The target was spermine synthase from Verrucomicrobiota.

Target sequence: MKPRILIAESTTPDGAPMSLYEHDGAYSISFRGQELMHSKASASELLLGKMGIETIIKAPQPKVMIGGLGLGFTLRTVLAGLGPEAQVDVVELVPKVVEWNREYLKDLNGALLDDPRVNVIEADVVARIREGEAQSYDAMILDVDNGPTGMVKESNNSLYSHKGLRAVRKHLKPSGRAAFWSAGDDPHFKARMEKVGFRVGHIRAKVHERSKRAAYVIYVADK

Starting nanobody, numbered sequentially along the chain: EVQLVESGGGVVQPGGSLRLSCAASGFLSEIDILYWYRQAAGIERELIARIGFFLRTKYVDSVKGRFTISRDNSENTMYLQMNSLRAEDTGLYYCAKNEIDLIRTTSDIWGQGTLVTVSS

Backbone model:
Amino acid sequence: MKPRILIAESTTPDGAPMSLYEHDGAYSISFRGQELMHSKASASELLLGKMGIETIIKAPQPKVMIGGLGLGFTLRTVLAGLGPEAQVDVVELVPKVVEWNREYLKDLNGALLDDPRVNVIEADVVARIREGEAQSYDAMILDVDNGPTGMVKESNNSLYSHKGLRAVRKHLKPSGRAAFWSAGDDPHFKARMEKVGFRVGHIRAKVHERSKRAAYVIYVADK
Amino acid sequence: EVQLVESGGGVVQPGGSLRLSCAASGFLSEIDILYWYRQAAGIERELIARIGFFLRTKYVDSVKGRFTISRDNSENTMYLQMNSLRAEDTGLYYCAKNEIDLIRTTSDIWGQGTLVTVSS
Repeated sequence: MKPRILIAESTTPDGAPMSLYEHDGAYSISFRGQELMHSKASASELLLGKMGIETIIKAPQPKVMIGGLGLGFTLRTVLAGLGPEAQVDVVELVPKVVEWNREYLKDLNGALLDDPRVNVIEADVVARIREGEAQSYDAMILDVDNGPTGMVKESNNSLYSHKGLRAVRKHLKPSGRAAFWSAGDDPHFKARMEKVGFRVGHIRAKVHERSKRAAYVIYVADK
Repeated sequence: EVQLVESGGGVVQPGGSLRLSCAASGFLSEIDILYWYRQAAGIERELIARIGFFLRTKYVDSVKGRFTISRDNSENTMYLQMNSLRAEDTGLYYCAKNEIDLIRTTSDIWGQGTLVTVSS
């Protein structure tokens, strides 16, 4: 059995340790010694991307924001589903995650960030949404701070607050969609999105095909 | 590989109704995006109806209010109920499934088509 290999380490802006591991062809990212994501558990990120772009697959020039790059699976799905005239802004807070995708994760998902449709923005997605122009995106696909319960960034001004959700809604074009990843059911989050004016749906799915309990939730909020 | 087979086409008088079926050879999940297209003679294939996540539907204006797309995942089948048919609805009707879950190049999977003729 091959050992798990540390590929790279870094710290977040808050000084917390973050590591990239490889094990038997699979990759994982850990934060504070806890696994945030694993390449063999990619179903949630792939589904998030698919649900995010569902309504714009046939659009000639869709504009999409992806909040949170991770291991690149959401971006992969988005690029696979949209035409050549799409514009995909990838907003990632941690510069090393971008660097890891360019340097170490090509074997996993290819050179996704070299796709001419992709514009990488190293920024806080909440700040960018609040400072950005209204009605800019057809879809906003958001997988930041490990969902509404957050692990990476603790902030009262989180994306998932009432204020954050109003900013997301303003930033979407008419009939635009926001899609959110969550580690589990969050009825308060769903209600908050509805109160802001979204029409909300969700899908629960297992993290792993053989898992009997672990589930993630993808929320879809239509403007 | 999932295959799609349309059925239910035929000849009908103006004002009549038909129900088309699209049977999938494999499993249809609630996250699949399914479409109906039609093609009149000498014209490019036209997307006319879509059913997506949460059974949400969208229609082109020319069929809105007359056509209803639906699906039954337990039978791996999608339907198109066509009411108040007009002569201009005559054409070959195709169902399609979006394949963005395929890793590389994605394209829709298509059925072979079923003919609808609206004539007196």

All structures and binding changes described here were predicted by computation, not measured.

## Trial 1: G52Q

G52Q produced far weaker predicted binding than the starting nanobody, which remained the working design. G52, in CDR2 of the binder, made only a glancing contact with target E54, and with glutamine there the binder could not be placed on the target with confidence. Glycine has no side chain and allows backbone angles that other residues find costly, so the likely problem was crowding, strain in the loop or both.

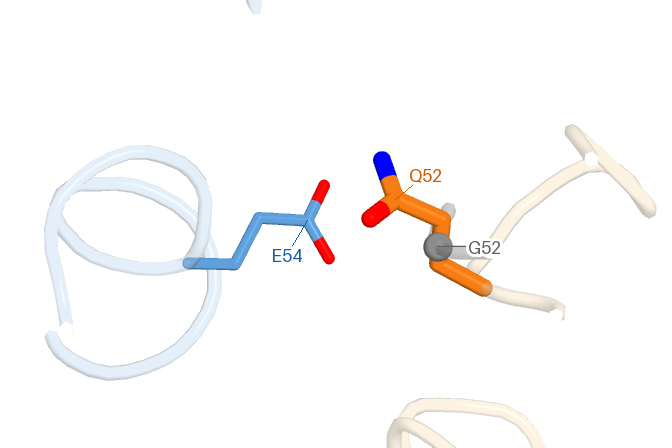
G52Q beside target E54, with the old residue in gray, the new side chain in orange and target residues in blue. Each close-up shows one of several predicted models, with close polar atoms joined by dashes; the description keeps to bonds found in a majority of the models.

## Trial 2: I100L

For I100L, the predicted outcome was essentially no change in affinity. In CDR3, I100 rested against target K50 and G81, and leucine touched the same residues. The two side chains are equal in size and differ only in where they branch, which this contact seemed to tolerate. The working design kept I100.

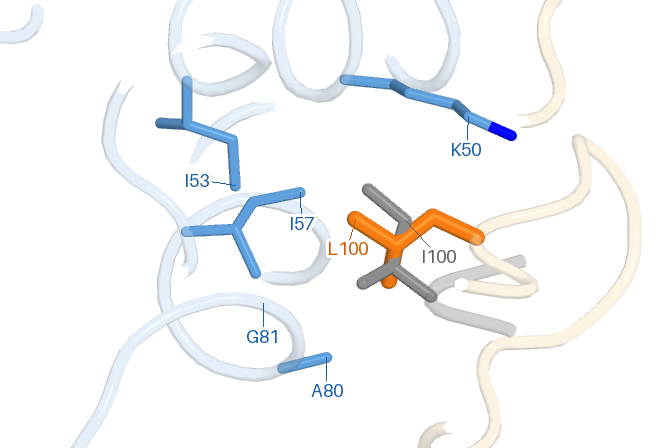
I100L among target K50, I53, I57, A80 and G81.

## Trial 3: F53Y

When the binder took on F53Y, the result was a predicted loss of binding strength. F53 in CDR2 lay against target K50, M51 and E54 and had a backbone hydrogen bond with E54, whereas the tyrosine variant had no reliable binding pose. Tyrosine adds only a hydroxyl, which suggests that the tip of the ring had little room or no partner for a polar group. F53 stayed.

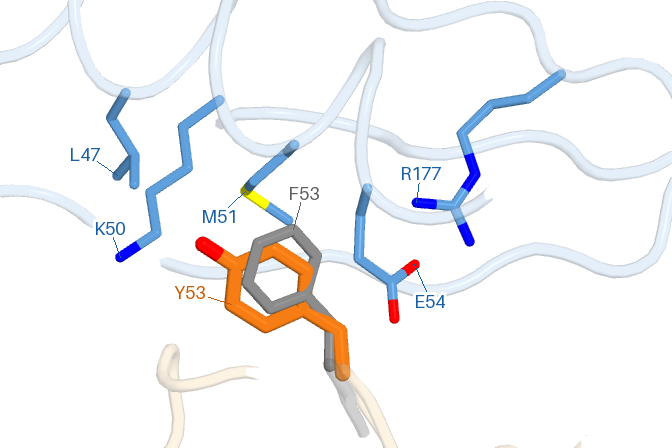
F53Y with target L47, K50, M51, E54 and R177.

## Trial 4: R104L

By the model's reckoning, the R104L variant was a weaker binder than the working design, and it was dropped. R104 in CDR3 only grazed target A80, yet replacing it left the arrangement of the complex uncertain. So slight a contact does not explain the loss.

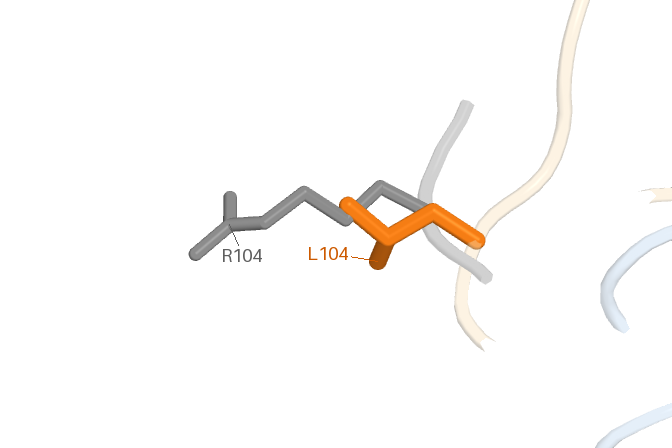
R104L, with no target residue near enough to be drawn.

## Trial 5: I33V

Computed against the working design, I33V came out about flat for binding. I33 in CDR1 touched target K50 and E54, while valine, one carbon smaller, reached only E54. Elsewhere, binder N98 gained a contact with target I57, and binder I31 lost its contact with target L47. These small changes may have offset one another, and the substitution was not carried forward.

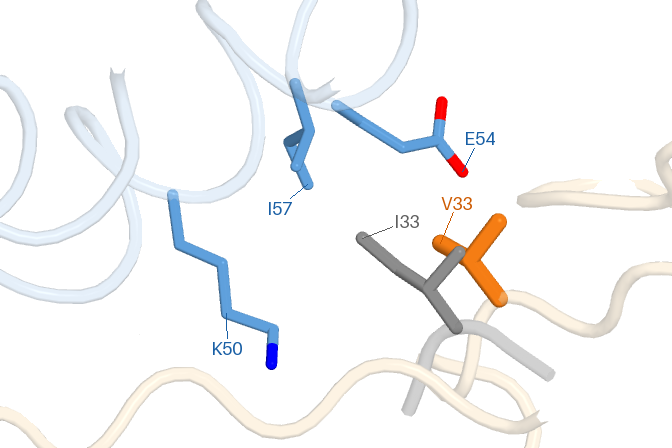
I33V next to target K50, E54 and I57.

## Trial 6: F54I

F54I produced weaker predicted binding. The ring of F54, in CDR2, covered target strand residues G201, H202, I203 and V220, but the isoleucine variant gave no dependable pose. Isoleucine is also hydrophobic, so shape was the more probable cause: it is shorter, branches next to the backbone and may have been unable to lie along the strands. The working design was unchanged.

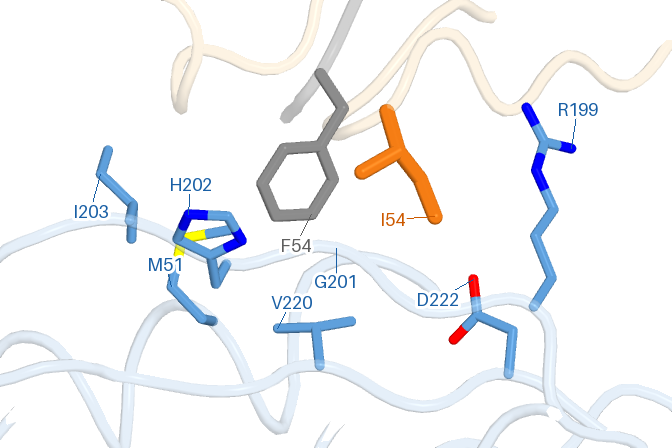
F54I with target M51, R199, G201, H202, I203, V220 and D222.

## Trial 7: G52K

The predicted outcome for G52K was a large loss of affinity. Glycine had just brushed target E54, and with lysine no confident complex emerged. Lysine could in principle pair with that glutamate, yet it failed much as neutral glutamine had. Together, the two trials pointed to limited space or backbone geometry, more than charge, as the constraint. G52 was retained.

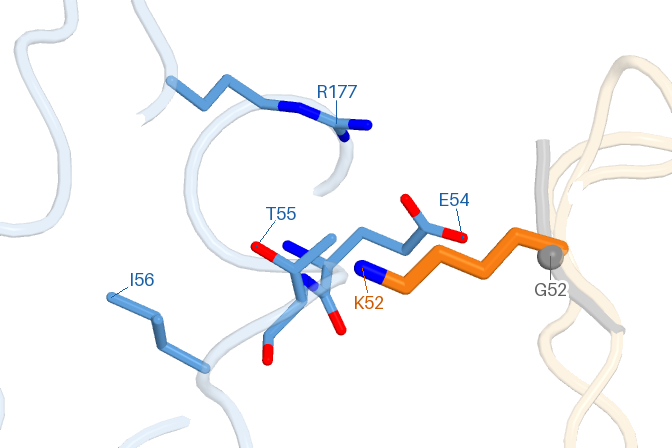
The G52K variant laid onto the working design's pose, with target E54, T55, I56 and R177.

## Trial 8: R56Y

Giving the binder R56Y resulted in a steep drop in predicted binding. R56 in CDR2 formed a salt bridge with target D222 and leaned on target R199, although it sat close to the positive charges of both R177 and R199. The tyrosine variant could not be positioned reliably. Any relief from repulsion was apparently outweighed by losing the salt bridge or by having to fit a rigid ring, and R56 stayed.

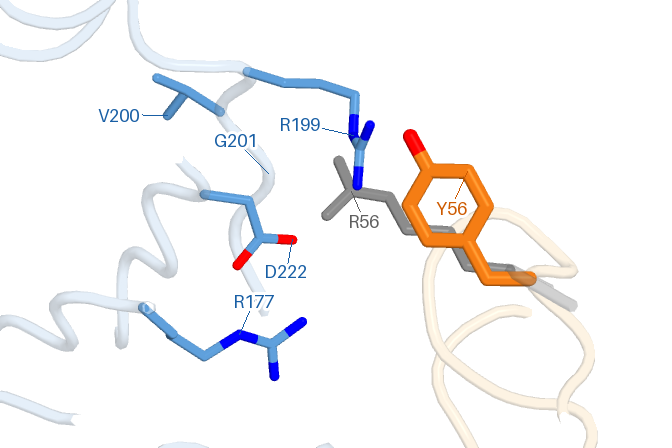
R56Y near target R177, R199, V200, G201 and D222.

## Trial 9: T106V

The model rated the T106V variant a weaker binder than the working design. T106 in CDR3 was hydrogen bonded to the backbone of target A80, and the valine variant's placement was too uncertain to assign contacts. Valine has nearly the shape of threonine, with a methyl in place of the hydroxyl, so the missing hydrogen bond is the simplest explanation. T106 was kept.

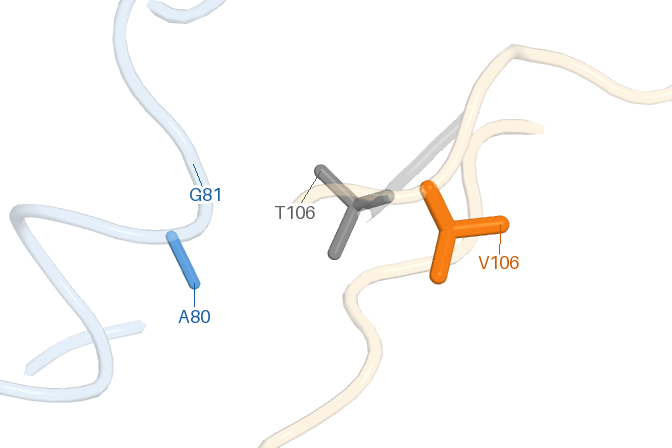
T106V beside target A80 and G81.

## Trial 10: T105G

Set against the working design, T105G was computed to be strongly positive for binding. T105 in CDR3 had no consistent contact with the target, and glycine itself only skimmed target A80. The gains appeared elsewhere in the loop, where binder N98 met target I57, binder I100 met target A80 and binder L102 met target R76.

Replacing a branched residue with glycine probably freed CDR3 to settle against this largely helical surface, showing how a position with almost no contact of its own can still shape an interface. T105G entered the working design.

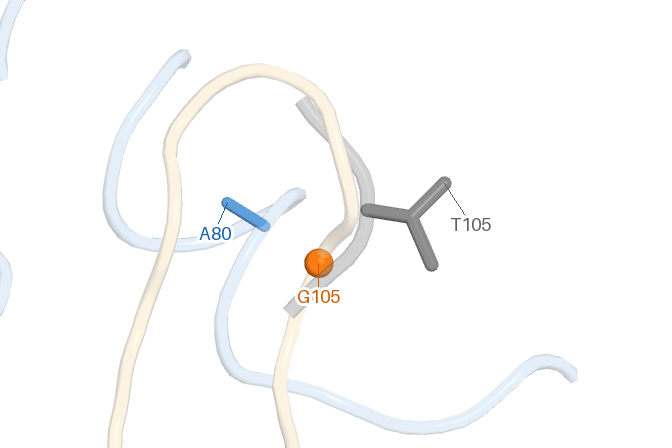
T105G with target A80.

## Trial 11: I100L

Made on the T105G background, I100L again left predicted binding about the same. I100 now sat against target A80 and G81, while leucine contacted K50 and A80. Other loops shifted too: binder I31 reached target M51, binder F53 traded packing against target K50 and E54 for I203 and V220, and binder F54 lost target I203. The rearrangement brought no clear benefit, so I100 remained.

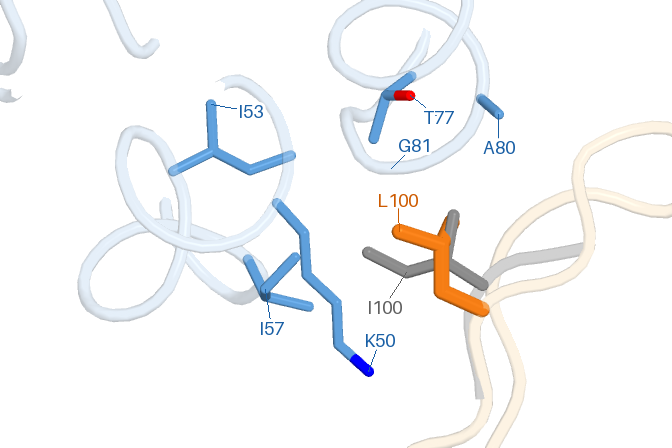
I100L with target K50, I53, I57, T77, A80 and G81.

## Trial 12: R50E

For R50E, the predicted outcome was a gain of affinity. In the working design, R50 of CDR2 rested on target T55 and hydrogen bonded to its backbone, whereas glutamate made only faint contact with target E54. Binder F53 shifted its packing from target K50 and E54 to G201 and H202, binder F54 lost target H202, and binder I31 picked up target M51.

The glutamate's own contact does not account for the gain, since E54 carries the same charge. More plausibly, removing the long arginine let the neighboring hydrophobic residues seat better. The working design became R50E/T105G.

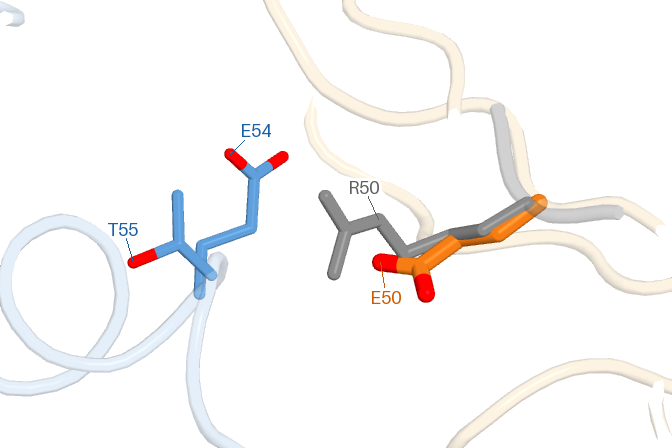
R50E near target E54 and T55.

## Trial 13: F53R

When the binder took on F53R, the result was a large predicted loss of binding strength. By this point F53 lay against target M51, G201, H202, I203 and V220 and still had its backbone hydrogen bond with E54. Arginine kept only the contact with I203. Binder R56 also lost its salt bridge with target E54 and its packing against T55, while binder F54 moved from target R199 to M51 and V220.

A new salt bridge from binder D32 to target K50 did not compensate. As with tyrosine earlier, a more polar side chain seemed to suit this largely nonpolar patch poorly, and F53 was retained.

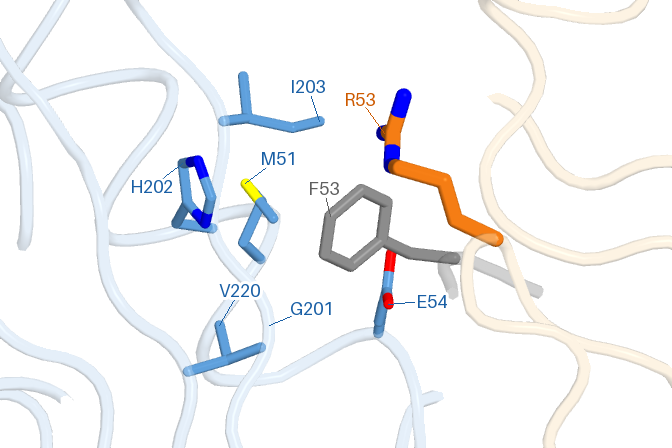
F53R among target M51, E54, G201, H202, I203 and V220.

## Trial 14: F54M

By the model's estimate, the F54M variant was a stronger binder than the working design. Binder F54 now lay along target R199, V200 and G201, with a backbone hydrogen bond to R199. Methionine preserved that bond and the packing against R199 and G201, but gave up V200.

With no contact gained, the cause is uncertain. A flexible, unbranched chain may follow the strand more easily than a rigid ring or the branched isoleucine of trial 6, although isoleucine was tried on a different background. The working design became R50E/F54M/T105G.

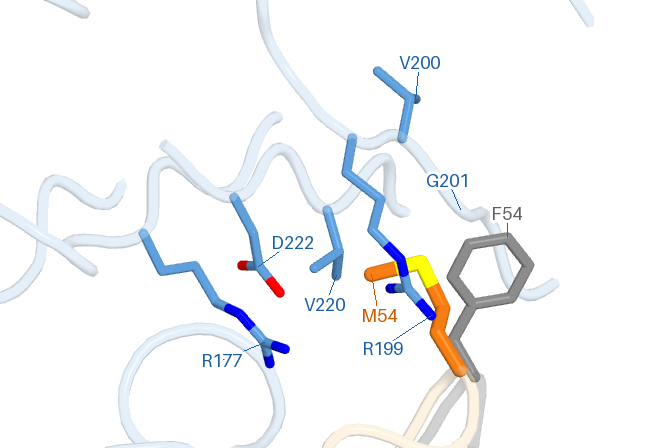
F54M with target R177, R199, V200, G201, V220 and D222.

## Trial 15: I31L

Compared with the working design, I31L had a roughly neutral computed effect on binding. Both isoleucine and leucine at this CDR1 position touched target M51 and I203, suggesting that either shape could serve. Binder R56 lost its hydrogen bond to the backbone of target E54 without evident cost. The substitution was not adopted.

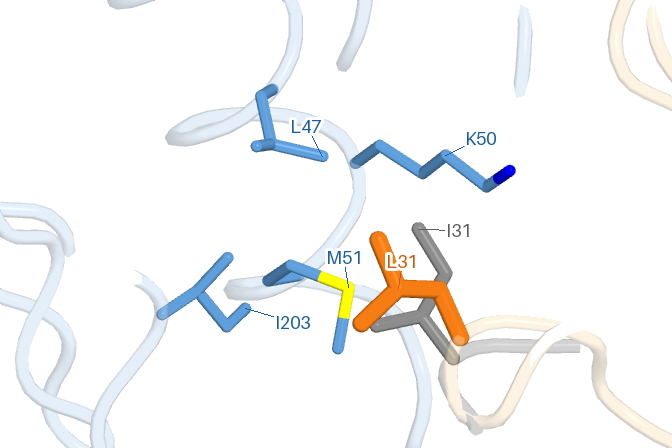
I31L beside target L47, K50, M51 and I203.

## The best design and what the target wants

The best design was R50E/F54M/T105G, which had a confidently modelled interface and was predicted to bind far better than the starting nanobody.

Final sequence: EVQLVESGGGVVQPGGSLRLSCAASGFLSEIDILYWYRQAAGIERELIAEIGFMLRTKYVDSVKGRFTISRDNSENTMYLQMNSLRAEDTGLYYCAKNEIDLIRGTSDIWGQGTLVTVSS

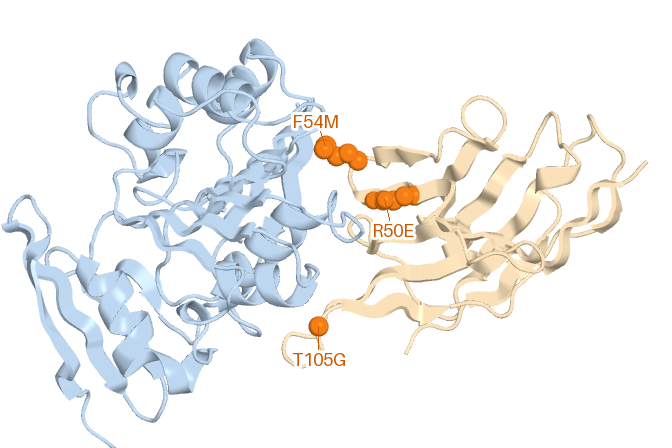
The final complex, with the target in pale blue, the binder in pale orange and the R50E/F54M/T105G substitutions as orange spheres.

The predictions favored hydrophobic side chains where the target's M51 helix meets its strands. Binder F53 covered target M51, G201, H202 and V220, isoleucine or leucine at binder position 31 reached M51 and I203, and a flexible methionine at binder position 54 lay along R199 and G201. In CDR3, they favored glycine at 105, with I100 against target A80 and G81 and L102 against target L46, R76 and T77. Leucine served about as well at position 100.

Polar contacts surrounded this packing in the final model. Binder R56 paired with target E54, binder T106 made a backbone-to-backbone hydrogen bond with target A80, and binder D108 and Y37 held target K58 by a salt bridge and a hydrogen bond, though these last two positions were never varied. At binder position 50, glutamate was favored over arginine.

The predictions argued most strongly against a long side chain at binder position 52, arginine at 53 and tyrosine at 56. They also disfavored tyrosine at 53, isoleucine at 54, leucine at 104 and valine at 106.